# Computed swaps in a nanobody against a bacterial PpiC domain

## The starting design and how it sat

The target was a PpiC domain-containing protein from Bacteria; domains of this family catalyse the cis-trans isomerization of peptide bonds next to proline. The binder was a nanobody of 113 residues, numbered sequentially along the chain shown. All structures and outcomes here are a model's predictions, and none has been checked by experiment.

Target sequence: MTMKNEPDHIQVQHILIAFSGSLPGQPVKRNQEQARALAYDLLKQAQEGADFDALVRNYTDDQAPGIYGMSNLGVSPARGEYPRNQMVAAFGDTGFPLEVGQVGIADYDPRTSPYGWHIVKRLK

Starting nanobody sequence: QVQLQESGGGLVQAGGSLRLSCAASGNDITNNLMGWYRQAPGKEREFVAAINWRDSTDYADSVKGRFTISRDNAKNTVYLQMNSLKPEDTAVYYCASFMIDYWGQGTQVTVSS

Folding the sequences together gives this model.
């Protein structure tokens, strides 16, 4: 192998921090500036070793525990996995480069992360 | 892979009722934040109803009191009960999960006057 490749399969856990109007069915009151500030605060806490399961339960606008298995582009999904190209793009773009145990963040972007910020931890 | 299959549409007279179903396959996706959207010809897709993982619901103002979203996790299925239908409800209806970039064929609802 002459170059480092992304893994074929990963498992991530994430916190979604939405903002007012970005998620139907959630009465989120924070605006975009407040969402960004909260997301980066949670990223810092997670990188400093805070209990990620607890952060998800307390803050996520998705679901707890927020764990998703993914298969990379061109890889047949294992049972229970989502193909990377079926997920919101920011999810795979953040998750596949992470090392196991590493925490990263996907910034809000109307095209690639339309619901807000994702704090992403690679579990496997 | 995850797939969402909408069904239950059809032709109904104004004032009538329909129940739409969204069956998920591949994963237990209906535990997540799920929603119904609709699109009439020449218009943008619009939000109709959502149900979150704690069973809290939200509705577009135009359908409040007439439509009810629900789910049955044992069947991996989300429902939209549509009562007191109006011609303005005519559209293709889609279900969606907000974490998955996937839109099925939808199911056509046509409400005649």
């Amino acid at each position: 192998m002459t170059m480092k490749n992304e893994p074929d399969h990963i498992q991530v856990q994430h916190i979604l921090i939405a903002f007012s109007g970005s998620l139907p069915g959630q009465p989120v009151k924070r605006n975009q500036e407040q969402a960004r500030a909260l997301a980066y605060d949670l990223l810092k806490q997670a990188q400093e070793g805070a209990d990620f399961d607890a952060l998800v339960r307390n803050y996520t606008d998705d679901q707890a525990p927020g764990i998703y298995g993914m298969s990379n582009l061109g890889v047949s999904p294992a049972r229970g996995e989502y193909p990377r190209n079926q997920m919101v793009a920011a999810f795979g773009d953040t998750g596949f480069p992470l090392e196991v145990g590493q925490v990263g963040i996907a910034d809000y972007d109307p095209r690639t992360s339309p619901y807000g910020w994702h704090i992403v931890k690679r579990l496997k | 892979q995850v797939q969402l299959q909408e069904s239950g549409g059809g032709l109904v007279q104004a004032g009538g009722s329909l129940r739409l179903s969204c069956a998920a396959s591949g994963n237990d996706i209906t535990n997540n934040l799920m929603g119904w959207y609709r699109q009439a010809p020449g218009k943008e897709r619009e939000f109709v109803a959502a149900i979150n993982w704690r069973d809290s619901t939200d509705y577009a103002d135009s359908v409040k009191g007439r439509f009810t979203i629900s789910r049955d996790n044992a069947k991996n299925t989300v429902y939209l009960q549509m009562n007191s239908l109006k011609p303005e409800d005519t559209a293709v209806y889609y279900c969606a999960s907000f974490m998955i970039d996937y839109w099925g064929q939808g199911t056509q609802v046509t409400v005649s006057s």

In the starting model, all three binder loops met the target. In CDR1, the side chain of N27 hydrogen-bonded to the backbone of target G80, N32 reached target Q63, and L33 lay against target L23. In CDR2, W53 covered target Q63 and A64, while D58 bonded to the backbone of target G25. CDR3 ran along the middle: F98 sat against target L23, P24 and Y115, M99 paired backbone to backbone with target V88, and I100 met target Y82 and Q86. Framework residue F47 added contact with target P24.

## The CDR3 tip beside Y82 and Q86

The first candidate combined A50Q in CDR2 with I100K and D101S in CDR3. A50 had only grazed target P24 and G25, I100 had rested on Y82 and Q86, and D101 had paired with Q86 through its backbone. The effect of the three swaps on binding, judged against the starting design, was predicted to be a large reduction. The model found no reliable placement for the variant, so its new contacts cannot be read. One plausible cause was the lysine, which put a charge where a greasy side chain had been, but the swaps were not separated. The starting design stayed the current lead.

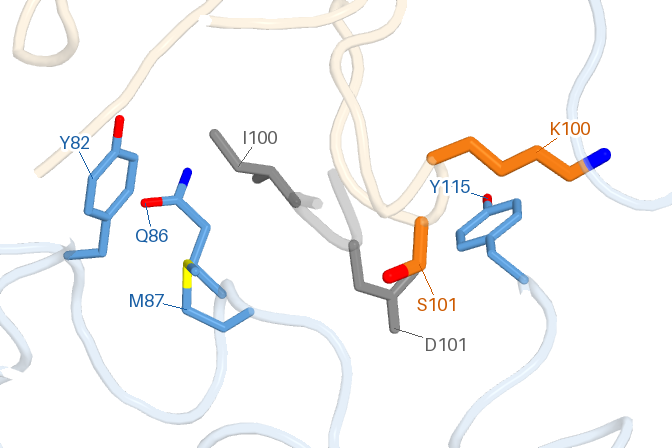
I100K and D101S laid onto the earlier design's pose, with the old side chains in gray, the new ones in orange and target residues Y82, Q86, M87 and Y115 in blue. Each close-up shows one of several predicted models, with close polar atoms joined by dashes; the text follows the consensus of the predictions, so the two can differ.

The next candidate made one swap, I100V, at the same spot against Y82 and Q86. I100V was predicted to favor complex formation, and it became the current lead. V100 kept its contact with Y82 and exchanged Q86 for M87. Some contacts at the binder's edge were lost, including the V2 backbone bond to Q86. The likely reason is that valine stayed greasy while taking up less room.

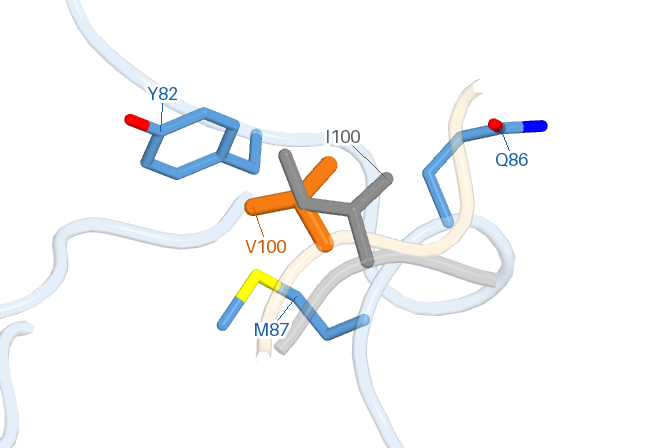
I100V, shown with target residues Y82, Q86 and M87.

N31R in CDR1 and D101N in CDR3 came next, together. N31 had no steady partner on the target, and D101 still paired with Q86 through its backbone. The predicted effect of the pair on binding was positive, and both swaps were carried forward. N101 kept the backbone pairing, R31 found no steady contact, and N27 now rested on Y82. The contacts explain little. Together the swaps made the binder more positive, which may have suited a surface that includes target D61 and D62, but neither can be credited alone.

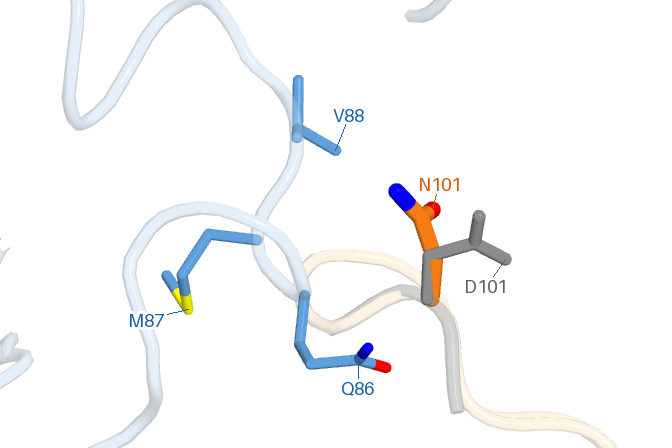
D101N, shown with target residues Q86, M87 and V88.

## All three loops together

This candidate changed one residue in each loop: N32L, D58N and F98L. N32 had lain against Q63, D58 against G25, and F98 against P24 and Y115. Judged against the current lead, the effect on binding was predicted to be an improvement, and all three swaps were kept. L32 moved onto the ring of Y68, N58 moved to P27, and L98 held both of its predecessor's contacts. R31, idle until then, now hydrogen-bonded to the backbone of A64. Trading a polar side chain for a greasy one beside Y68 probably helped, though the three swaps were never tested apart.

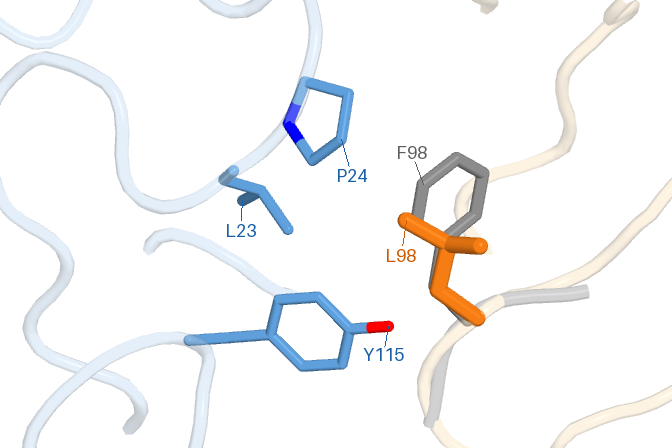
F98L, shown with target residues L23, P24 and Y115.

G26Y, W53L and V100M followed as a set. G26 had no steady contact, W53 covered Q63 and A64, and V100 sat against Y68 and Y82. The three swaps likely disfavored complex formation, by a large predicted margin, and the lead was unchanged. The whole pose shifted. L53 kept Q63 but lost A64, M100 made only glancing contacts, and the side-chain bonds of N27 to G80 and R31 to A64 disappeared. The smaller, non-aromatic leucine probably covered less surface than tryptophan, but the damage could have come from any of the three.

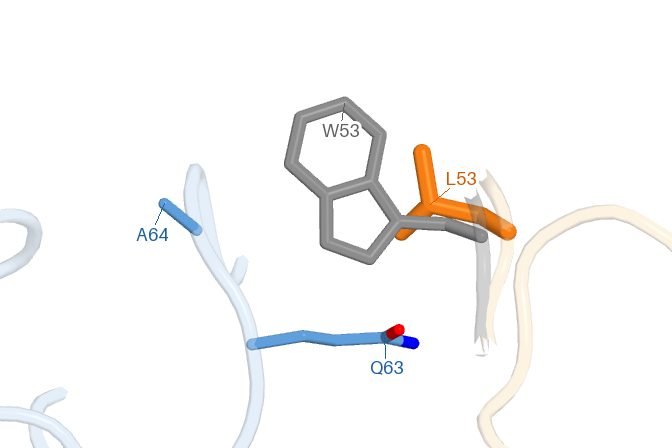
W53L, with the old binder laid onto the new pose, shown with target residues Q63 and A64.

## CDR3 and the outer edge of CDR2

The following candidate carried S56G, L98I and N101L. S56 had no steady contact, L98 rested on P24 and Y115, and N101 only brushed Q86. The predicted effect on binding was strongly negative, so none of the swaps was retained. Locally, the contacts grew: I98 added L23 and a backbone bond to Y115, and L101 lay against Q86, M87 and V88. Yet M99 lost F91, V100 lost Y68 and Y102 lost Q86. Perhaps the greasy bulk at position 101 disturbed its neighbors, though the contacts do not settle the matter.

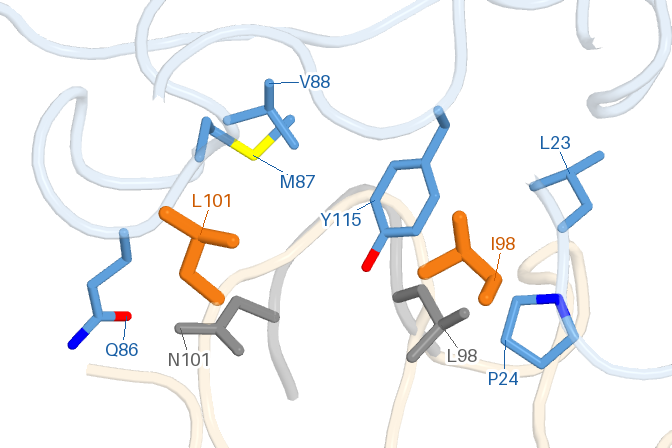
L98I and N101L, shown with target residues L23, P24, Q86, M87, V88 and Y115.

S56I then tested position 56 by itself, where serine touched nothing steadily. Judged against the current lead, its effect on binding was predicted to be neutral, and the lead kept its serine. I56 also found no steady contact. That fits a side chain lying outside the interface, where a change of size or polarity would matter little.

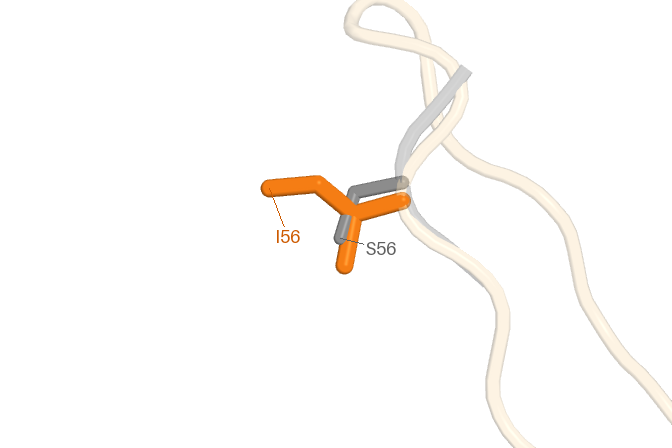
S56I, with no target residue close enough to be drawn.

## CDR1 beside Q63 and Y68

L32Y was tried alone, replacing the leucine that lay against Y68. L32Y likely disfavored complex formation, according to the model, and was dropped. Y32 still met Y68 and added Q63, but R31 lost both its bond to the A64 backbone and its contact with P65, and N27 came away from Y82. The larger, more polar ring may have gained its own contact at its neighbors' expense.

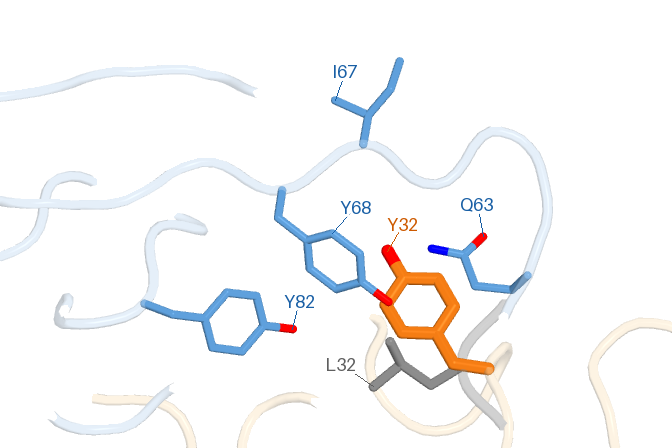
L32Y, shown with target residues Q63, I67, Y68 and Y82.

Another candidate paired L32V with Y102F in CDR3. L32 rested on Y68, while Y102 sat against Y82 and Q86. The predicted effect on binding was negative and large, and the lead stood. V32 only skimmed Q63 and Y68, F102 kept no more than a light touch on Q86, and R31 again lost its bond to A64. Valine was probably too short to fill leucine's place, while the loss of tyrosine's hydroxyl could also have contributed.

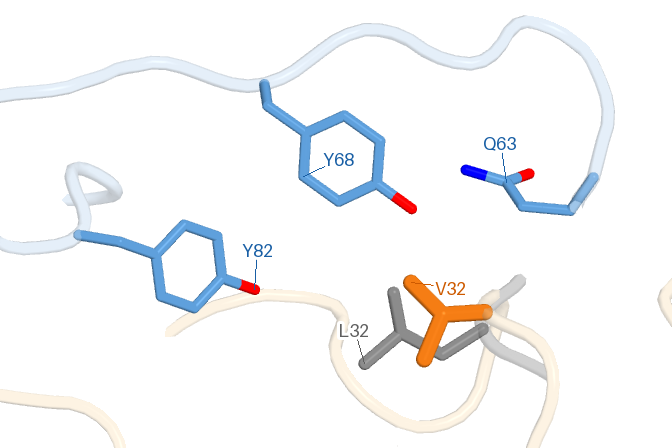
L32V, shown with target residues Q63, Y68 and Y82.

L32F came with R54S in CDR2. L32 contacted Y68, and R54 just reached target R57. Against the current lead, the predicted effect on binding was a large reduction, and neither swap was adopted. F32 made only slight contacts with Q63, Y68 and Y82, S54 touched nothing steadily, and R31 lost both A64 and P65. The aromatic ring seems to have been a poorer fit than leucine, but the loss of R54 clouds that reading.

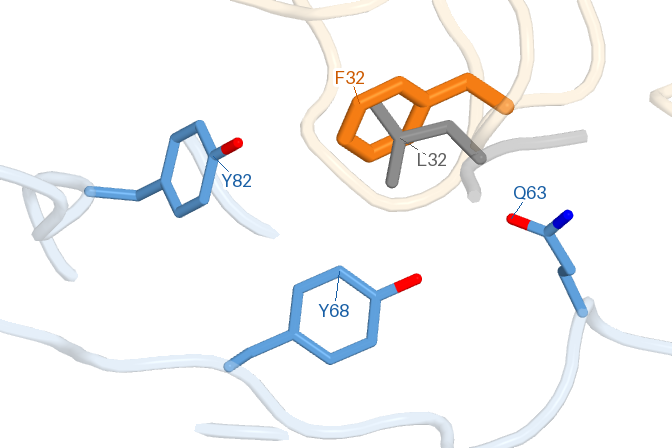
L32F, shown with target residues Q63, Y68 and Y82.

L32Q was combined with N58D, which restored the starting aspartate in place of the asparagine resting on P27. The pair was predicted to disfavor complex formation, and the lead did not change. Q32 left Y68 for Q63, D58 returned to G25, and both the R31 bond to A64 and N27's contacts with G80 and Y82 were lost. A polar side chain was probably less at home beside Y68, although the returning negative charge may have mattered too.

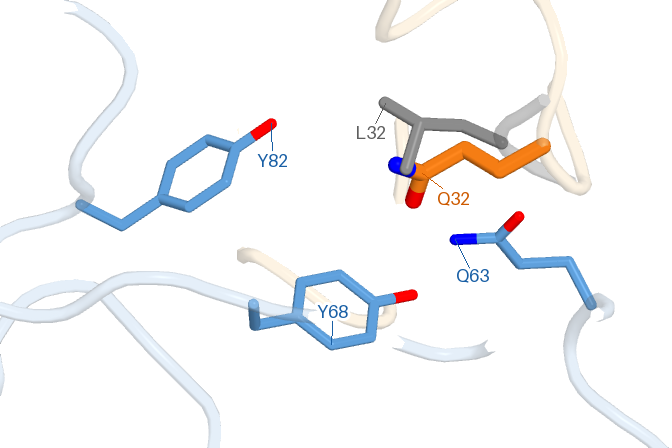
L32Q, shown with target residues Q63, Y68 and Y82.

L32F returned, now with A50I and N101K. L32 lay on Y68, A50 grazed Q26, and N101 brushed Q86. The combined effect on binding was predicted to be negative, again by a wide margin, and the swaps were discarded. This happened despite many new contacts: F32 met Q63, Y68 and Y82, I50 met G25, and K101 met Q86, M87 and V88. R31, however, lost A64 and P65. The added bulk may have cost more than it gained, but the contacts alone do not explain so large a drop.

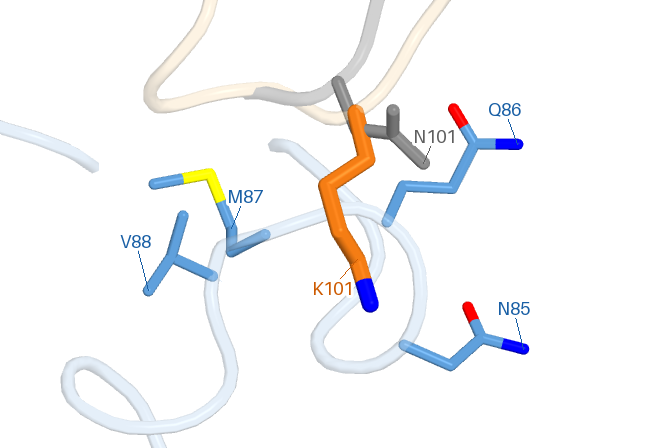
N101K, shown with target residues N85, Q86, M87 and V88.

## CDR1 and CDR2 around the L23 to P27 loop

D28E, L33Q and N58H were made together. D28 scarcely met Y82, L33 rested on L23 and Q26, and N58 lay against P27. Judged against the current lead, their effect on binding was predicted to be a large reduction, and all three were rejected. Q33 hydrogen-bonded to Q26 but no longer covered L23, H58 only skimmed G25, and N27 lost its bond to the G80 backbone. Putting a polar side chain beside greasy L23 is a likely part of the cost.

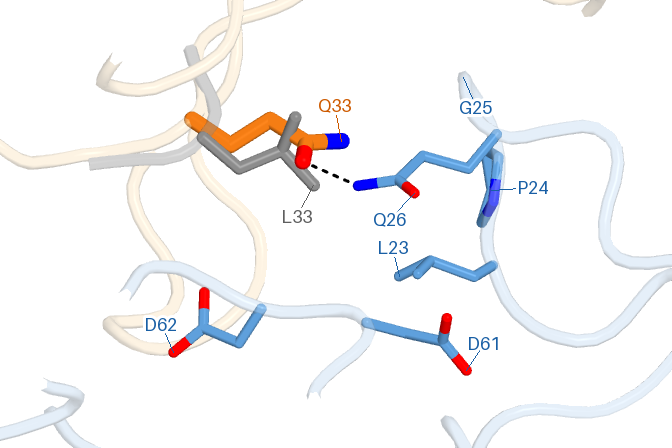
L33Q, shown with target residues L23, P24, G25, Q26, D61 and D62.

G26D and N58I formed the next pair. G26 had no steady contact, and N58 rested on P27. The pair likely disfavored complex formation, the model indicated, and was not kept. I58 held on to P27, and D26 came near R79 and G80 without settling there. These contacts do not account for the result, and the two swaps cannot be told apart.

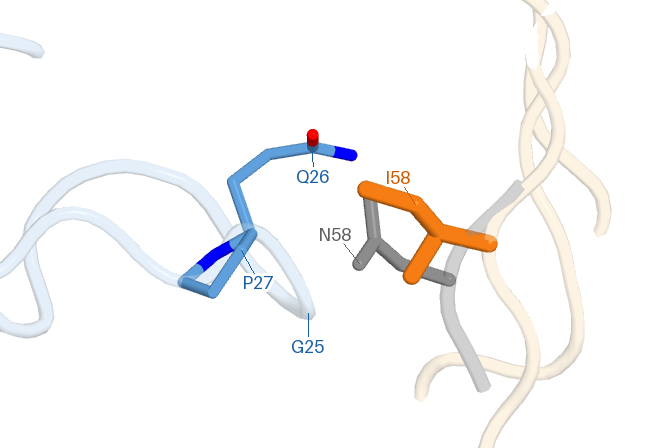
N58I, shown with target residues G25, Q26 and P27.

R54G removed the side chain that just reached R57. Its predicted effect on binding was negative, and R54 stayed. G54 touched nothing steadily, and R31 lost A64 and P65. Since arginine beside arginine offers no charge attraction, the harm more likely came indirectly, perhaps through glycine's added flexibility.

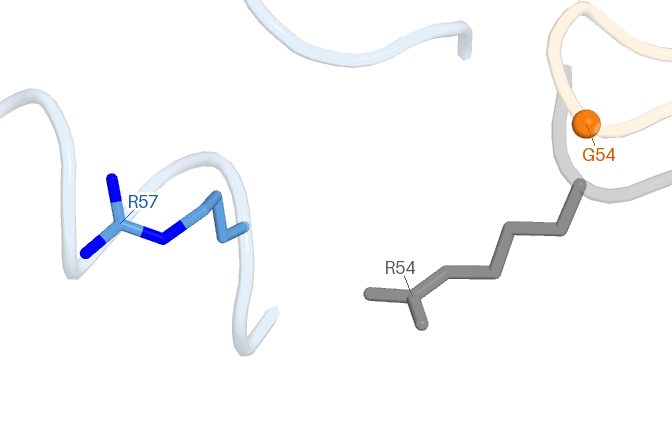
R54G, shown with target residue R57.

The last candidate was L33F, at the leucine resting on L23 and Q26. Against the current lead, the predicted effect on binding was a reduction, so L33 remained. F33 kept both contacts and added G25. Being greasy was therefore not enough; the ring was perhaps too large for the space.

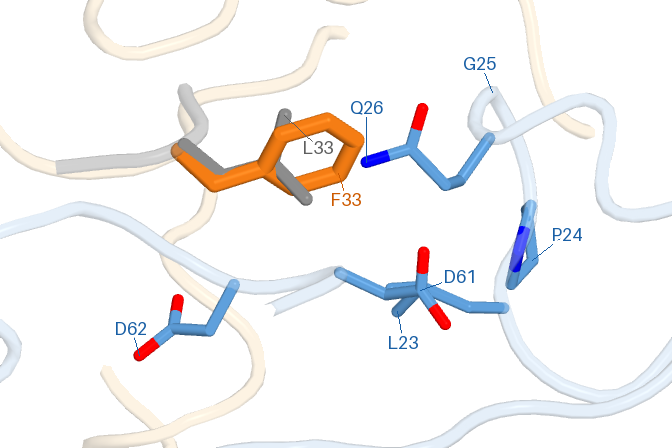
L33F, shown with target residues L23, P24, G25, Q26, D61 and D62.

## The final design

The overall best was the candidate that brought in N32L, D58N and F98L, on top of I100V, N31R and D101N. It was predicted to bind far better than the starting design, with a confidently modelled interface.

Final nanobody sequence: QVQLQESGGGLVQAGGSLRLSCAASGNDITRLLMGWYRQAPGKEREFVAAINWRDSTNYADSVKGRFTISRDNAKNTVYLQMNSLKPEDTAVYYCASLMVNYWGQGTQVTVSS

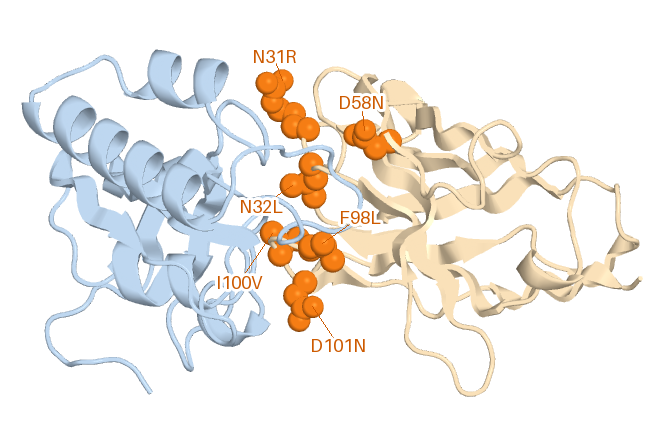
The whole final complex, with the target in pale blue, the binder in pale orange and the side chains that differ from the start as orange spheres.

## What this target wants from a binder

The predictions favor a greasy CDR3 core of modest size: L98 against target P24 and Y115, M99 reaching L16 and F91 while pairing with the V88 backbone, and V100 against Y68 and Y82. Y102 completes this patch on Y82 and Q86. At position 100, valine beat isoleucine on its own, while lysine and methionine appeared only in losing combinations.

In CDR1, leucine is favored at both 32 and 33. Tyrosine at 32 and phenylalanine at 33 each lost alone; the other replacements lost in company. Every swap away from L32 also cost R31 its bond to the A64 backbone, so this neighbor deserves protection. N27 adds a polar anchor at G80.

In CDR2, the broad ring of W53 over Q63 and A64 looks worth keeping, as does R54, whose loss to glycine hurt by itself. Asparagine is the best-supported choice at 58, though it was never isolated. Position 56 tolerated isoleucine and seems to lie outside the interface.

The main things to avoid are polar or charged side chains in the greasy patches and extra bulk where the fit is already close. New contacts alone are a poor guide: several candidates gained them and were still predicted to bind worse.